Scientist: The target is the yeast peroxiredoxin AHP1: MSDLVNKKFPAGDYKFQYIAISQSDADSESCKMPQTVEWSKLISENKKVIITGAPAAFSPTCTVSHIPGYINYLDELVKEKEVDQVIVVTVDNPFANQAWAKSLGVKDTTHIKFASDPGCAFTKSIGFELAVGDGVYWSGRWAMVVENGIVTYAAKETNPGTDVTVSSVESVLAHL

The starting binder is this antibody Fv: VH: QITLKESGPTLVKPTQTLTLTCTFSGFSLTPSSMGVSWIRQPPGKALEWLASIWAKDSKDYNPSLKSRLTVTKDTSKNQVVLTMTNMDPVDTATYYCARLYRRYFDYWGQGTLVTVSS VL: DIQMTQSPSSLSTSVGDRVTITCRASQDVSEILAWYQQKPGKAPKLLIYDADELQSGVASRFSGSGSGTDFTFTISSLQPEDVATYFCQQTLPEPYTFGQGTKLEIK

Here is the predicted structure of the unmutated complex.
Amino acid sequence: MSDLVNKKFPAGDYKFQYIAISQSDADSESCKMPQTVEWSKLISENKKVIITGAPAAFSPTCTVSHIPGYINYLDELVKEKEVDQVIVVTVDNPFANQAWAKSLGVKDTTHIKFASDPGCAFTKSIGFELAVGDGVYWSGRWAMVVENGIVTYAAKETNPGTDVTVSSVESVLAHL
Amino acid sequence: QITLKESGPTLVKPTQTLTLTCTFSGFSLTPSSMGVSWIRQPPGKALEWLASIWAKDSKDYNPSLKSRLTVTKDTSKNQVVLTMTNMDPVDTATYYCARLYRRYFDYWGQGTLVTVSS
Amino acid sequence: DIQMTQSPSSLSTSVGDRVTITCRASQDVSEILAWYQQKPGKAPKLLIYDADELQSGVASRFSGSGSGTDFTFTISSLQPEDVATYFCQQTLPEPYTFGQGTKLEIK
Repeated sequence: MSDLVNKKFPAGDYKFQYIAISQSDADSESCKMPQTVEWSKLISENKKVIITGAPAAFSPTCTVSHIPGYINYLDELVKEKEVDQVIVVTVDNPFANQAWAKSLGVKDTTHIKFASDPGCAFTKSIGFELAVGDGVYWSGRWAMVVENGIVTYAAKETNPGTDVTVSSVESVLAHL
Repeated sequence: QITLKESGPTLVKPTQTLTLTCTFSGFSLTPSSMGVSWIRQPPGKALEWLASIWAKDSKDYNPSLKSRLTVTKDTSKNQVVLTMTNMDPVDTATYYCARLYRRYFDYWGQGTLVTVSS
Repeated sequence: DIQMTQSPSSLSTSVGDRVTITCRASQDVSEILAWYQQKPGKAPKLLIYDADELQSGVASRFSGSGSGTDFTFTISSLQPEDVATYFCQQTLPEPYTFGQGTKLEIK
């Protein structure tokens, strides 16, 4: 468990971008523009938030093992665990993240958003980045639960290329 | 302009059930992070948190009083209702409702004094 | 339950003076602490949240500091309208708990 637990969510002035998906648009190739969201505003408006970081959109482990769990359990998270938002974070651009969300079957971003972390800025600020060489950073593989603006769970994988353990939806569910 | 106002009986006999209504205006319980709380202050004593109800109807109660408390809301009327059973003279206090936002009480009603005596 | 202990219990001082009130939590509450002002016959008013953040519309002479178990509330230059009881509150774990208050008067 990270030293972030039982502390105020470290929003700073960090922002993310995402592109919304609605049920009317889910199967279309319409081009919506990215929305910019302040982490501080997201956390202040949503009582219970799950955040999970992944190294890359469309990569095998992220696409097969990690993120599908959050999508498959989304109804349970929202309806039974009262989760307001699930935020999937990568450093990929928001168009790539939206395409990835659609490919995983996301029809509606009301409760789940695929967030672009520009420059890995937020992820680096919490120490959950993955250095990939030559000064380039991706997100590691991690999960966080934020309740009433307080971090109640935060953990990252030691081997983010292959492991989905502390970052899995099952680990988050056991904590909820 | 955000306002909250408590209403209900000002005198209650021991063993009776107290029902207080908080009517609020100037905001809605729309963000899930927003709620309304009940807090009381016995004469000359510290404030005591009783219960909170959140926008999505989640409820939290002070564990020492949980068996006696029920909080409900009617969003169509902008009202939150507190019910407290088995009143005792030690429950004499000013009862406040307050807006709960980001874990803190940023707007309070004027309060209503409830006296419990035979 | 986390006990919040304030010091002093009462204070009498002059207009223009610096006022300092302390609050101690029985357990680590991180920075999750608020300060309220309650004037006689009135409801409490939130002044400071998250230990050191000034609530919107609150005068800049009010400030807060601290983390963990020891917290300080300061009025940099006391004004006549600051006559009130001041109290701290933690909301890290339930139940949310309040200090007993510090009554501030002007000489």

How does it sit?

Colleague: Numbering sequentially along each chain, the VH loops cover target Ser44 to Lys47, Asp84 and Asn148, while VL meets target Lys8 and Ile150. All the structures and binding changes we discuss are computed predictions, not measurements.

Scientist: The first trial combines VH p.Ser33Ala, p.Ser58Phe, p.Tyr101Leu and p.Arg103Lys. VH Ser33 and Arg103 hydrogen-bond to the backbones of target Ser44 and Asn148, respectively; the other two only graze the target. Is it true that this variant binds more poorly than our reference, the starting design?

Colleague: Yes, predicted binding is far poorer. No reliable pose emerges, so contacts cannot tell us which substitution is responsible.

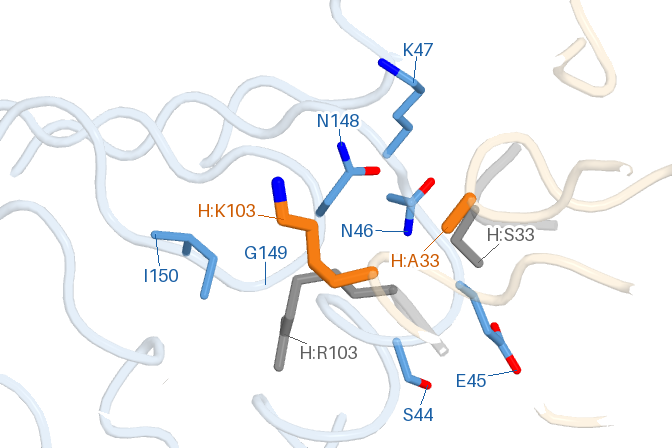
VH p.Ser33Ala and p.Arg103Lys near target Ser44 and Asn148, with old side chains gray, new ones orange and target residues blue. Each close-up shows one of several predicted models, with close polar atoms joined by dashes; only those that persist from model to model count as bonds in the text.

Scientist: Any binding benefit from VH p.Ser33Lys with VL p.Glu53Ala? The serine, in CDR-H1, also rests against target Glu45 and Asn46; the glutamate has no lasting contact.

Colleague: None; the pair is a large predicted liability. The binder's placement is uncertain, but lysine may be too long for a spot so near the target backbone.

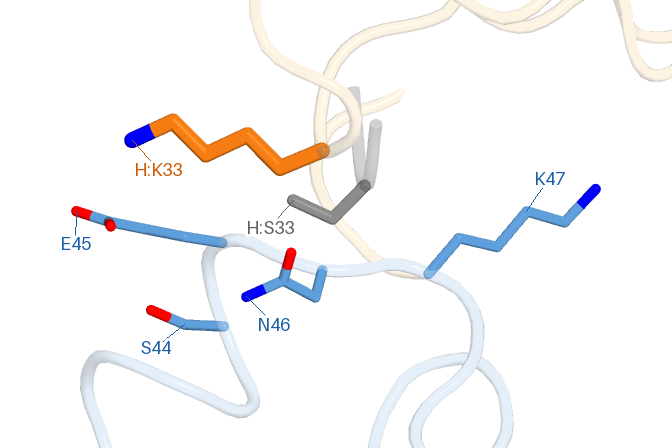
VH p.Ser33Lys beside target Ser44, Glu45 and Asn46.

Scientist: Is binding lower or higher after VH p.Ser33Ala with p.Arg102Gln? Both old residues contact target Ser44, the arginine by packing from CDR-H3.

Colleague: Higher, as predicted, and this becomes the reference. VH Ala33 loses the hydrogen bond but stays against target Glu45. VH Gln102 bonds to the backbone of target Ile43 and touches Ser44 and Asn148. Its amide plausibly suits that exposed backbone, though neither substitution is tested alone.

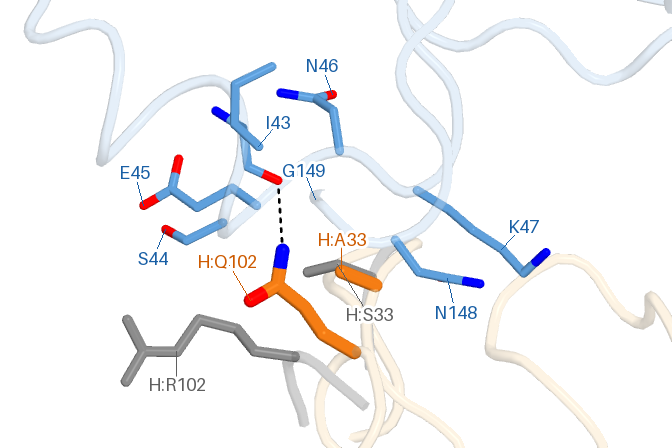
VH p.Ser33Ala and p.Arg102Gln with target Ile43, Ser44, Glu45 and Asn148.

Scientist: VH Ser32 hydrogen-bonds to target Asp84 and the Lys47 backbone, and VH Tyr101 now to the target Ser44 backbone. Could VH p.Ser32Glu with p.Tyr101Thr give a tighter hold?

Colleague: No, the modelled hold is far looser. VH Glu32 merely leans on target Glu45, and VH Thr101 has no stable contact. New bonds from VH Ser58 and Asp60 to target Lys47 do not compensate. Glutamate probably suits this acidic neighbourhood poorly, and threonine may be too short.

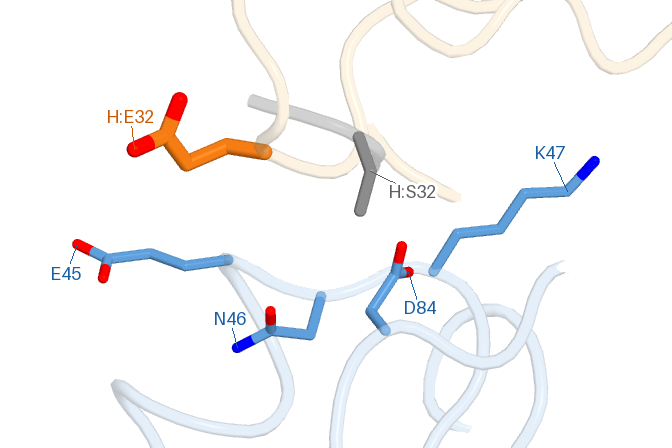
VH p.Ser32Glu near target Glu45, Lys47 and Asp84.

Scientist: Next is VH p.Gln102Ser with VL p.Ser30Glu, p.Ile32Trp and p.Leu92Glu. The glutamine bonds to target Ile43, VL Ser30 brushes target Asn6 and Lys7, and VL Ile32 and Leu92 cover target Ile150. Would I be right to expect poorer binding?

Colleague: Yes, far poorer in the prediction, with no dependable pose. Shortening the glutamine, or putting bulk and charge beside a hydrophobic residue, could each contribute.

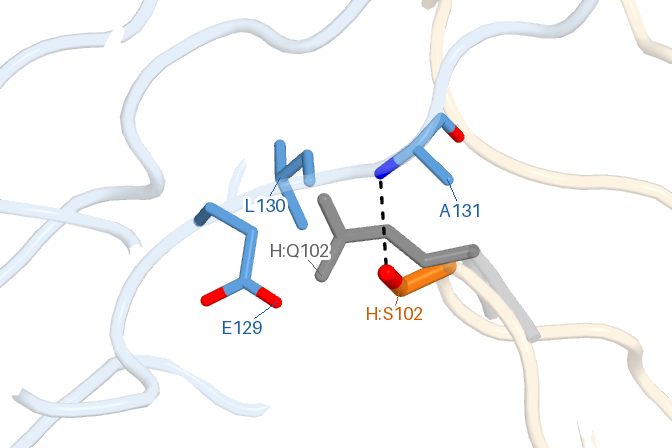
VH p.Gln102Ser, with the old binder laid onto the new pose, near target Glu129, Leu130 and Ala131.

Scientist: Any benefit from VH p.Ser32Arg, p.Ala33Phe, p.Trp54Asp and p.Arg103Ile? In that order, the old residues' partners include target Asp84, Glu45, Lys47 and Asn148.

Colleague: None, they are a heavy computed liability. Without a trustworthy pose, I can only suspect crowding in CDR-H1 and the loss of several anchors at once.

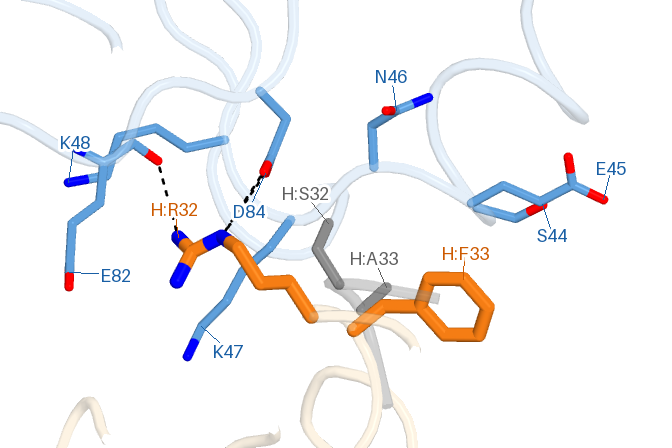
VH p.Ser32Arg and p.Ala33Phe near target Glu45, Lys47 and Asp84.

Scientist: VH Gln102 and Arg103 bond to the backbones of target Ile43 and Asn148. Does binding fall or rise with VH p.Gln102Asn and p.Arg103Thr?

Colleague: It is predicted to fall sharply. VH Asn102 bonds to the target Ser44 backbone instead, VH Thr103 hardly reaches target Asn148, and VL Ile32 leaves target Ile150. Both new side chains are polar, but they seem to lack the necessary reach.

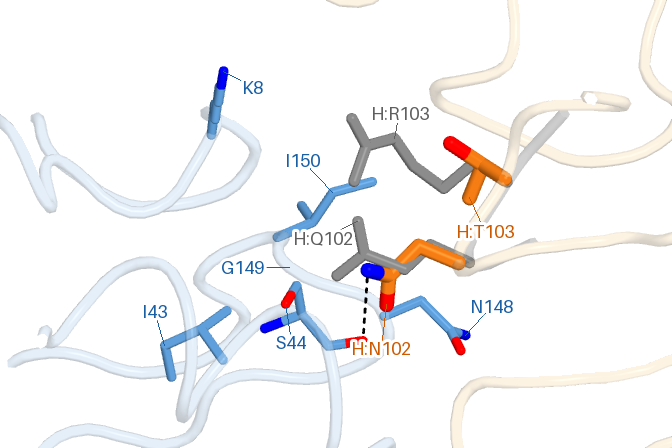
VH p.Gln102Asn and p.Arg103Thr with target Ile43, Ser44, Asn148 and Ile150.

Scientist: Could VH p.Tyr101His with VL p.Glu94Pro tighten the hold? The tyrosine packs against target Ser44 and bonds to its backbone; the glutamate, in CDR-L3, has no regular partner on the target.

Colleague: Yes, a tighter hold is predicted, and both enter the reference. VH His101 keeps the bond without the packing, VL Pro94 makes no lasting contact, and VL Ile32 loses touch with target Lys8. These contacts don't explain the gain, though proline might stiffen its loop.

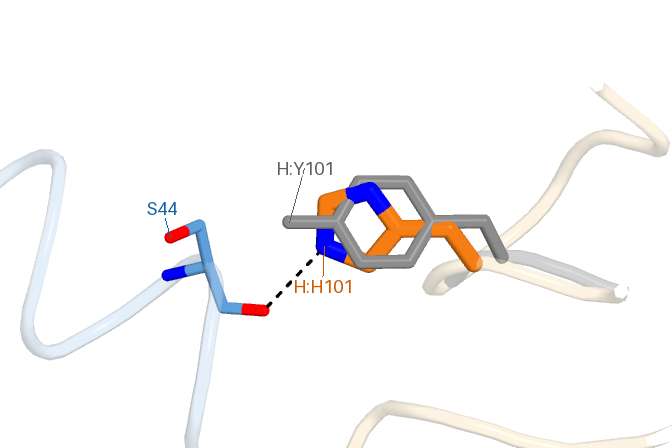
VH p.Tyr101His beside target Ser44.

Scientist: VH Pro31 lies against target Glu45, while VL Thr91 has no consistent contact. Is it true that VH p.Pro31Lys with VL p.Thr91Gln weakens binding?

Colleague: No, predicted binding is comparable, so the reference stays. VH Lys31 takes over the packing without forming a salt bridge, VL Gln91 gains no partner, and VH Arg103 stops packing against target Asn148. Little changes overall, which may explain the tie.

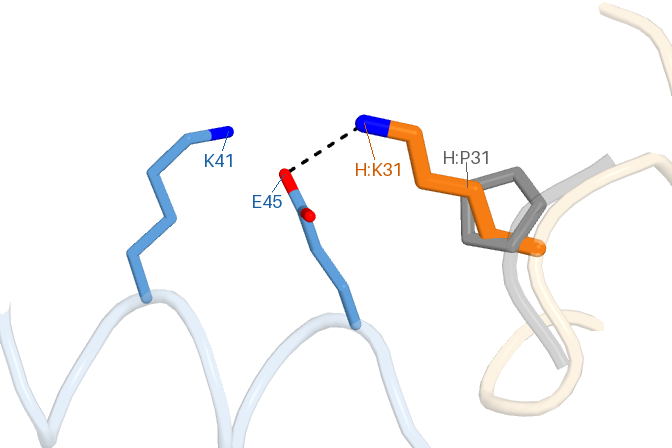
VH p.Pro31Lys near target Lys41 and Glu45.

Scientist: VH Lys56, in CDR-H2, forms a salt bridge with target Asp84, and VL Leu92 sits against target Ile150. Any benefit from VH p.Lys56Thr with VL p.Leu92Glu?

Colleague: None; expected binding is much weaker. Both new residues only skim those partners, and VH Ser58 loses a hydrogen bond to target Glu82. Giving up a charge pair while placing a carboxylate beside a hydrophobic side chain is the likely cost.

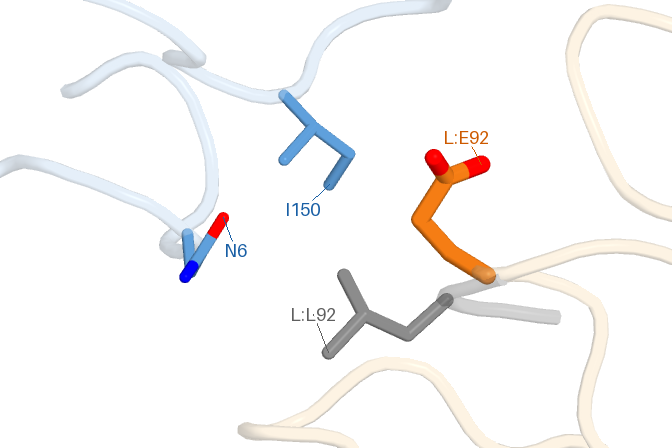
VL p.Leu92Glu near target Asn6 and Ile150.

Scientist: Is binding lower or higher after VH p.Ala33Arg with p.Gln102Asn? The alanine now shares a backbone-to-backbone hydrogen bond with target Glu45, and the glutamine still bonds to target Ile43.

Colleague: Far lower by prediction, with no convincing pose. That fits a need for smallness at VH 33 and reach at VH 102, without separating the two.

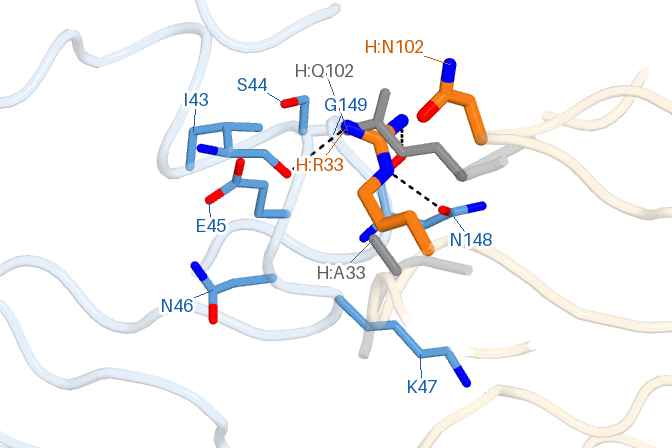
VH p.Ala33Arg and p.Gln102Asn near target Ile43, Glu45 and Asn148.

Scientist: Could VH p.Ser32Leu, p.Trp54Tyr, p.Lys56Arg and p.Ser58Tyr give a firmer grip? VH Ser32 and Lys56 hold target Asp84, VH Trp54 lies on target Lys47 and Asn148, and VH Ser58 bonds to target Glu82.

Colleague: No, the computed grip is much looser. VH Arg56 keeps the salt bridge and adds bonds to the backbones of target Val78 and Val83. Both tyrosines touch target Lys47, and VH Tyr58 bonds to target Asp84. But VH Leu32 loses the serine's hydrogen bonds, and VH Pro31 leaves target Glu45. Perhaps extra CDR-H2 contacts cannot replace a well-seated CDR-H1.

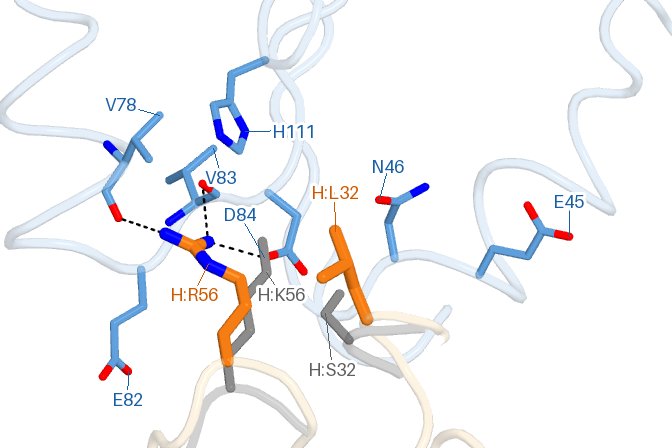
VH p.Ser32Leu and p.Lys56Arg with target Glu45, Val78, Val83 and Asp84.

Scientist: Now take VH p.Ser28Gly and p.Pro31Lys with VL p.Ile32Leu and p.Thr91Gln. The proline touches target Glu45 and the isoleucine target Ile150; the others lack stable contacts. Does this variant bind more poorly than the reference?

Colleague: No, it is predicted to bind more strongly, and all four carry forward. VH Lys31 now forms a salt bridge with target Glu45. VL Leu32 packs against target Ile150, which VL Gln91 grazes and VL Leu92 releases. Since the lysine and glutamine together were neutral earlier, the glycine, the leucine or both seem to matter, possibly by letting that bridge form.

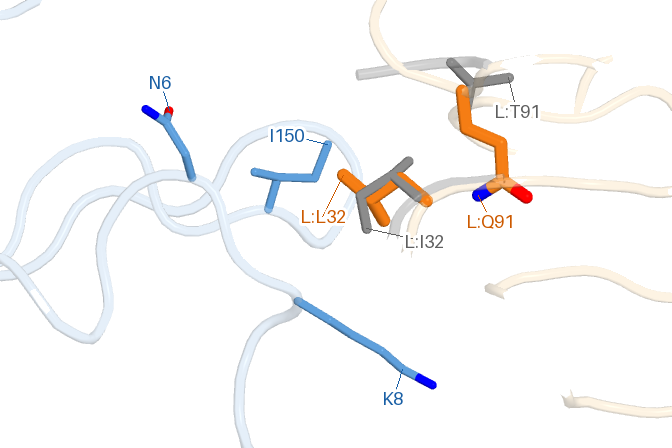
VL p.Ile32Leu and p.Thr91Gln near target Asn6, Lys8 and Ile150.

Scientist: Any benefit from VH p.Met34Ile with p.Ala55Gly? Neither old residue, in CDR-H1 or CDR-H2, keeps contact with the target.

Colleague: No predicted benefit and no harm, so the reference stands. Neither new residue engages the target, and shifts elsewhere may cancel: VH Ser58 gains a bond to target Glu82, for instance, while VL Glu53 loses a salt bridge to target Lys8.

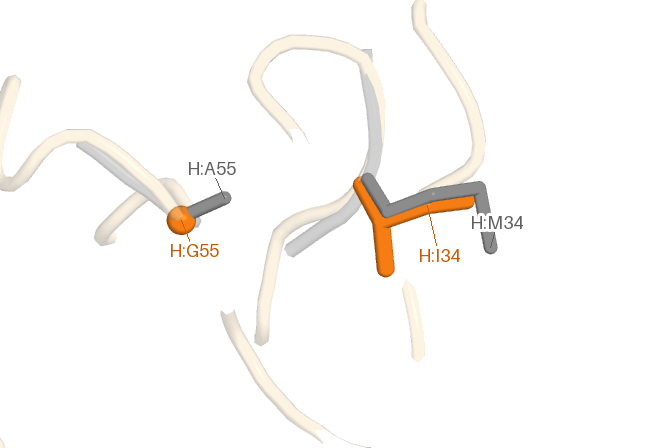
VH p.Met34Ile and p.Ala55Gly, with no target residue close enough to draw.

Scientist: Which design is best overall?

Colleague: The one carrying VH p.Ser28Gly, p.Pro31Lys, p.Ser33Ala, p.Tyr101His and p.Arg102Gln, with VL p.Ile32Leu, p.Thr91Gln and p.Glu94Pro. It has a confidently modelled interface and far better predicted binding than the start: VH: QITLKESGPTLVKPTQTLTLTCTFSGFGLTKSAMGVSWIRQPPGKALEWLASIWAKDSKDYNPSLKSRLTVTKDTSKNQVVLTMTNMDPVDTATYYCARLHQRYFDYWGQGTLVTVSS VL: DIQMTQSPSSLSTSVGDRVTITCRASQDVSELLAWYQQKPGKAPKLLIYDADELQSGVASRFSGSGSGTDFTFTISSLQPEDVATYFCQQQLPPPYTFGQGTKLEIK

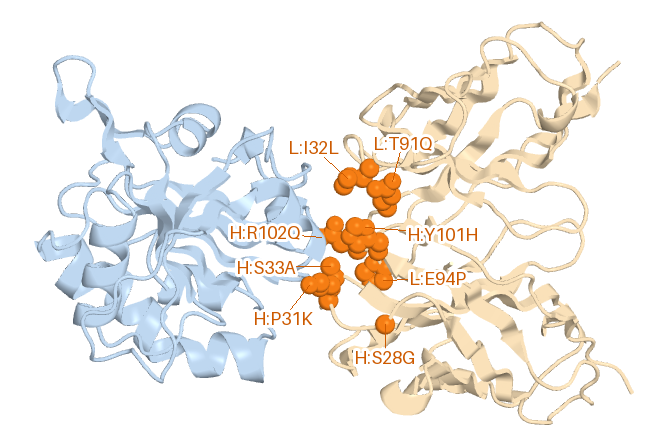
The final complex, target pale blue and binder pale orange, with side chains that differ from the start as orange spheres.

Scientist: So what does this target want from a binder?

Colleague: The predictions favor hydrogen bonds to its exposed backbone. Small residues, VH Ser32 and Ala33, fit against target Glu45 to Lys47, while the longer polar VH His101, Gln102 and Arg103 reach target Ser44, Ile43 and Asn148, respectively. Complementary charges surround them: VH Lys31 and Lys56 for target Glu45 and Asp84, and VL Asp50 and Glu53 for target Lys8. An aliphatic side chain at VL 32 covers target Ile150.

Because substitutions always come in groups, the cautions are inferences. The predictions favor avoiding bulk at VH 32 and 33, shorter side chains than glutamine at VH 102 or arginine at VH 103, loss of the positive charge at VH 56, and an acid at VL 92 facing target Ile150.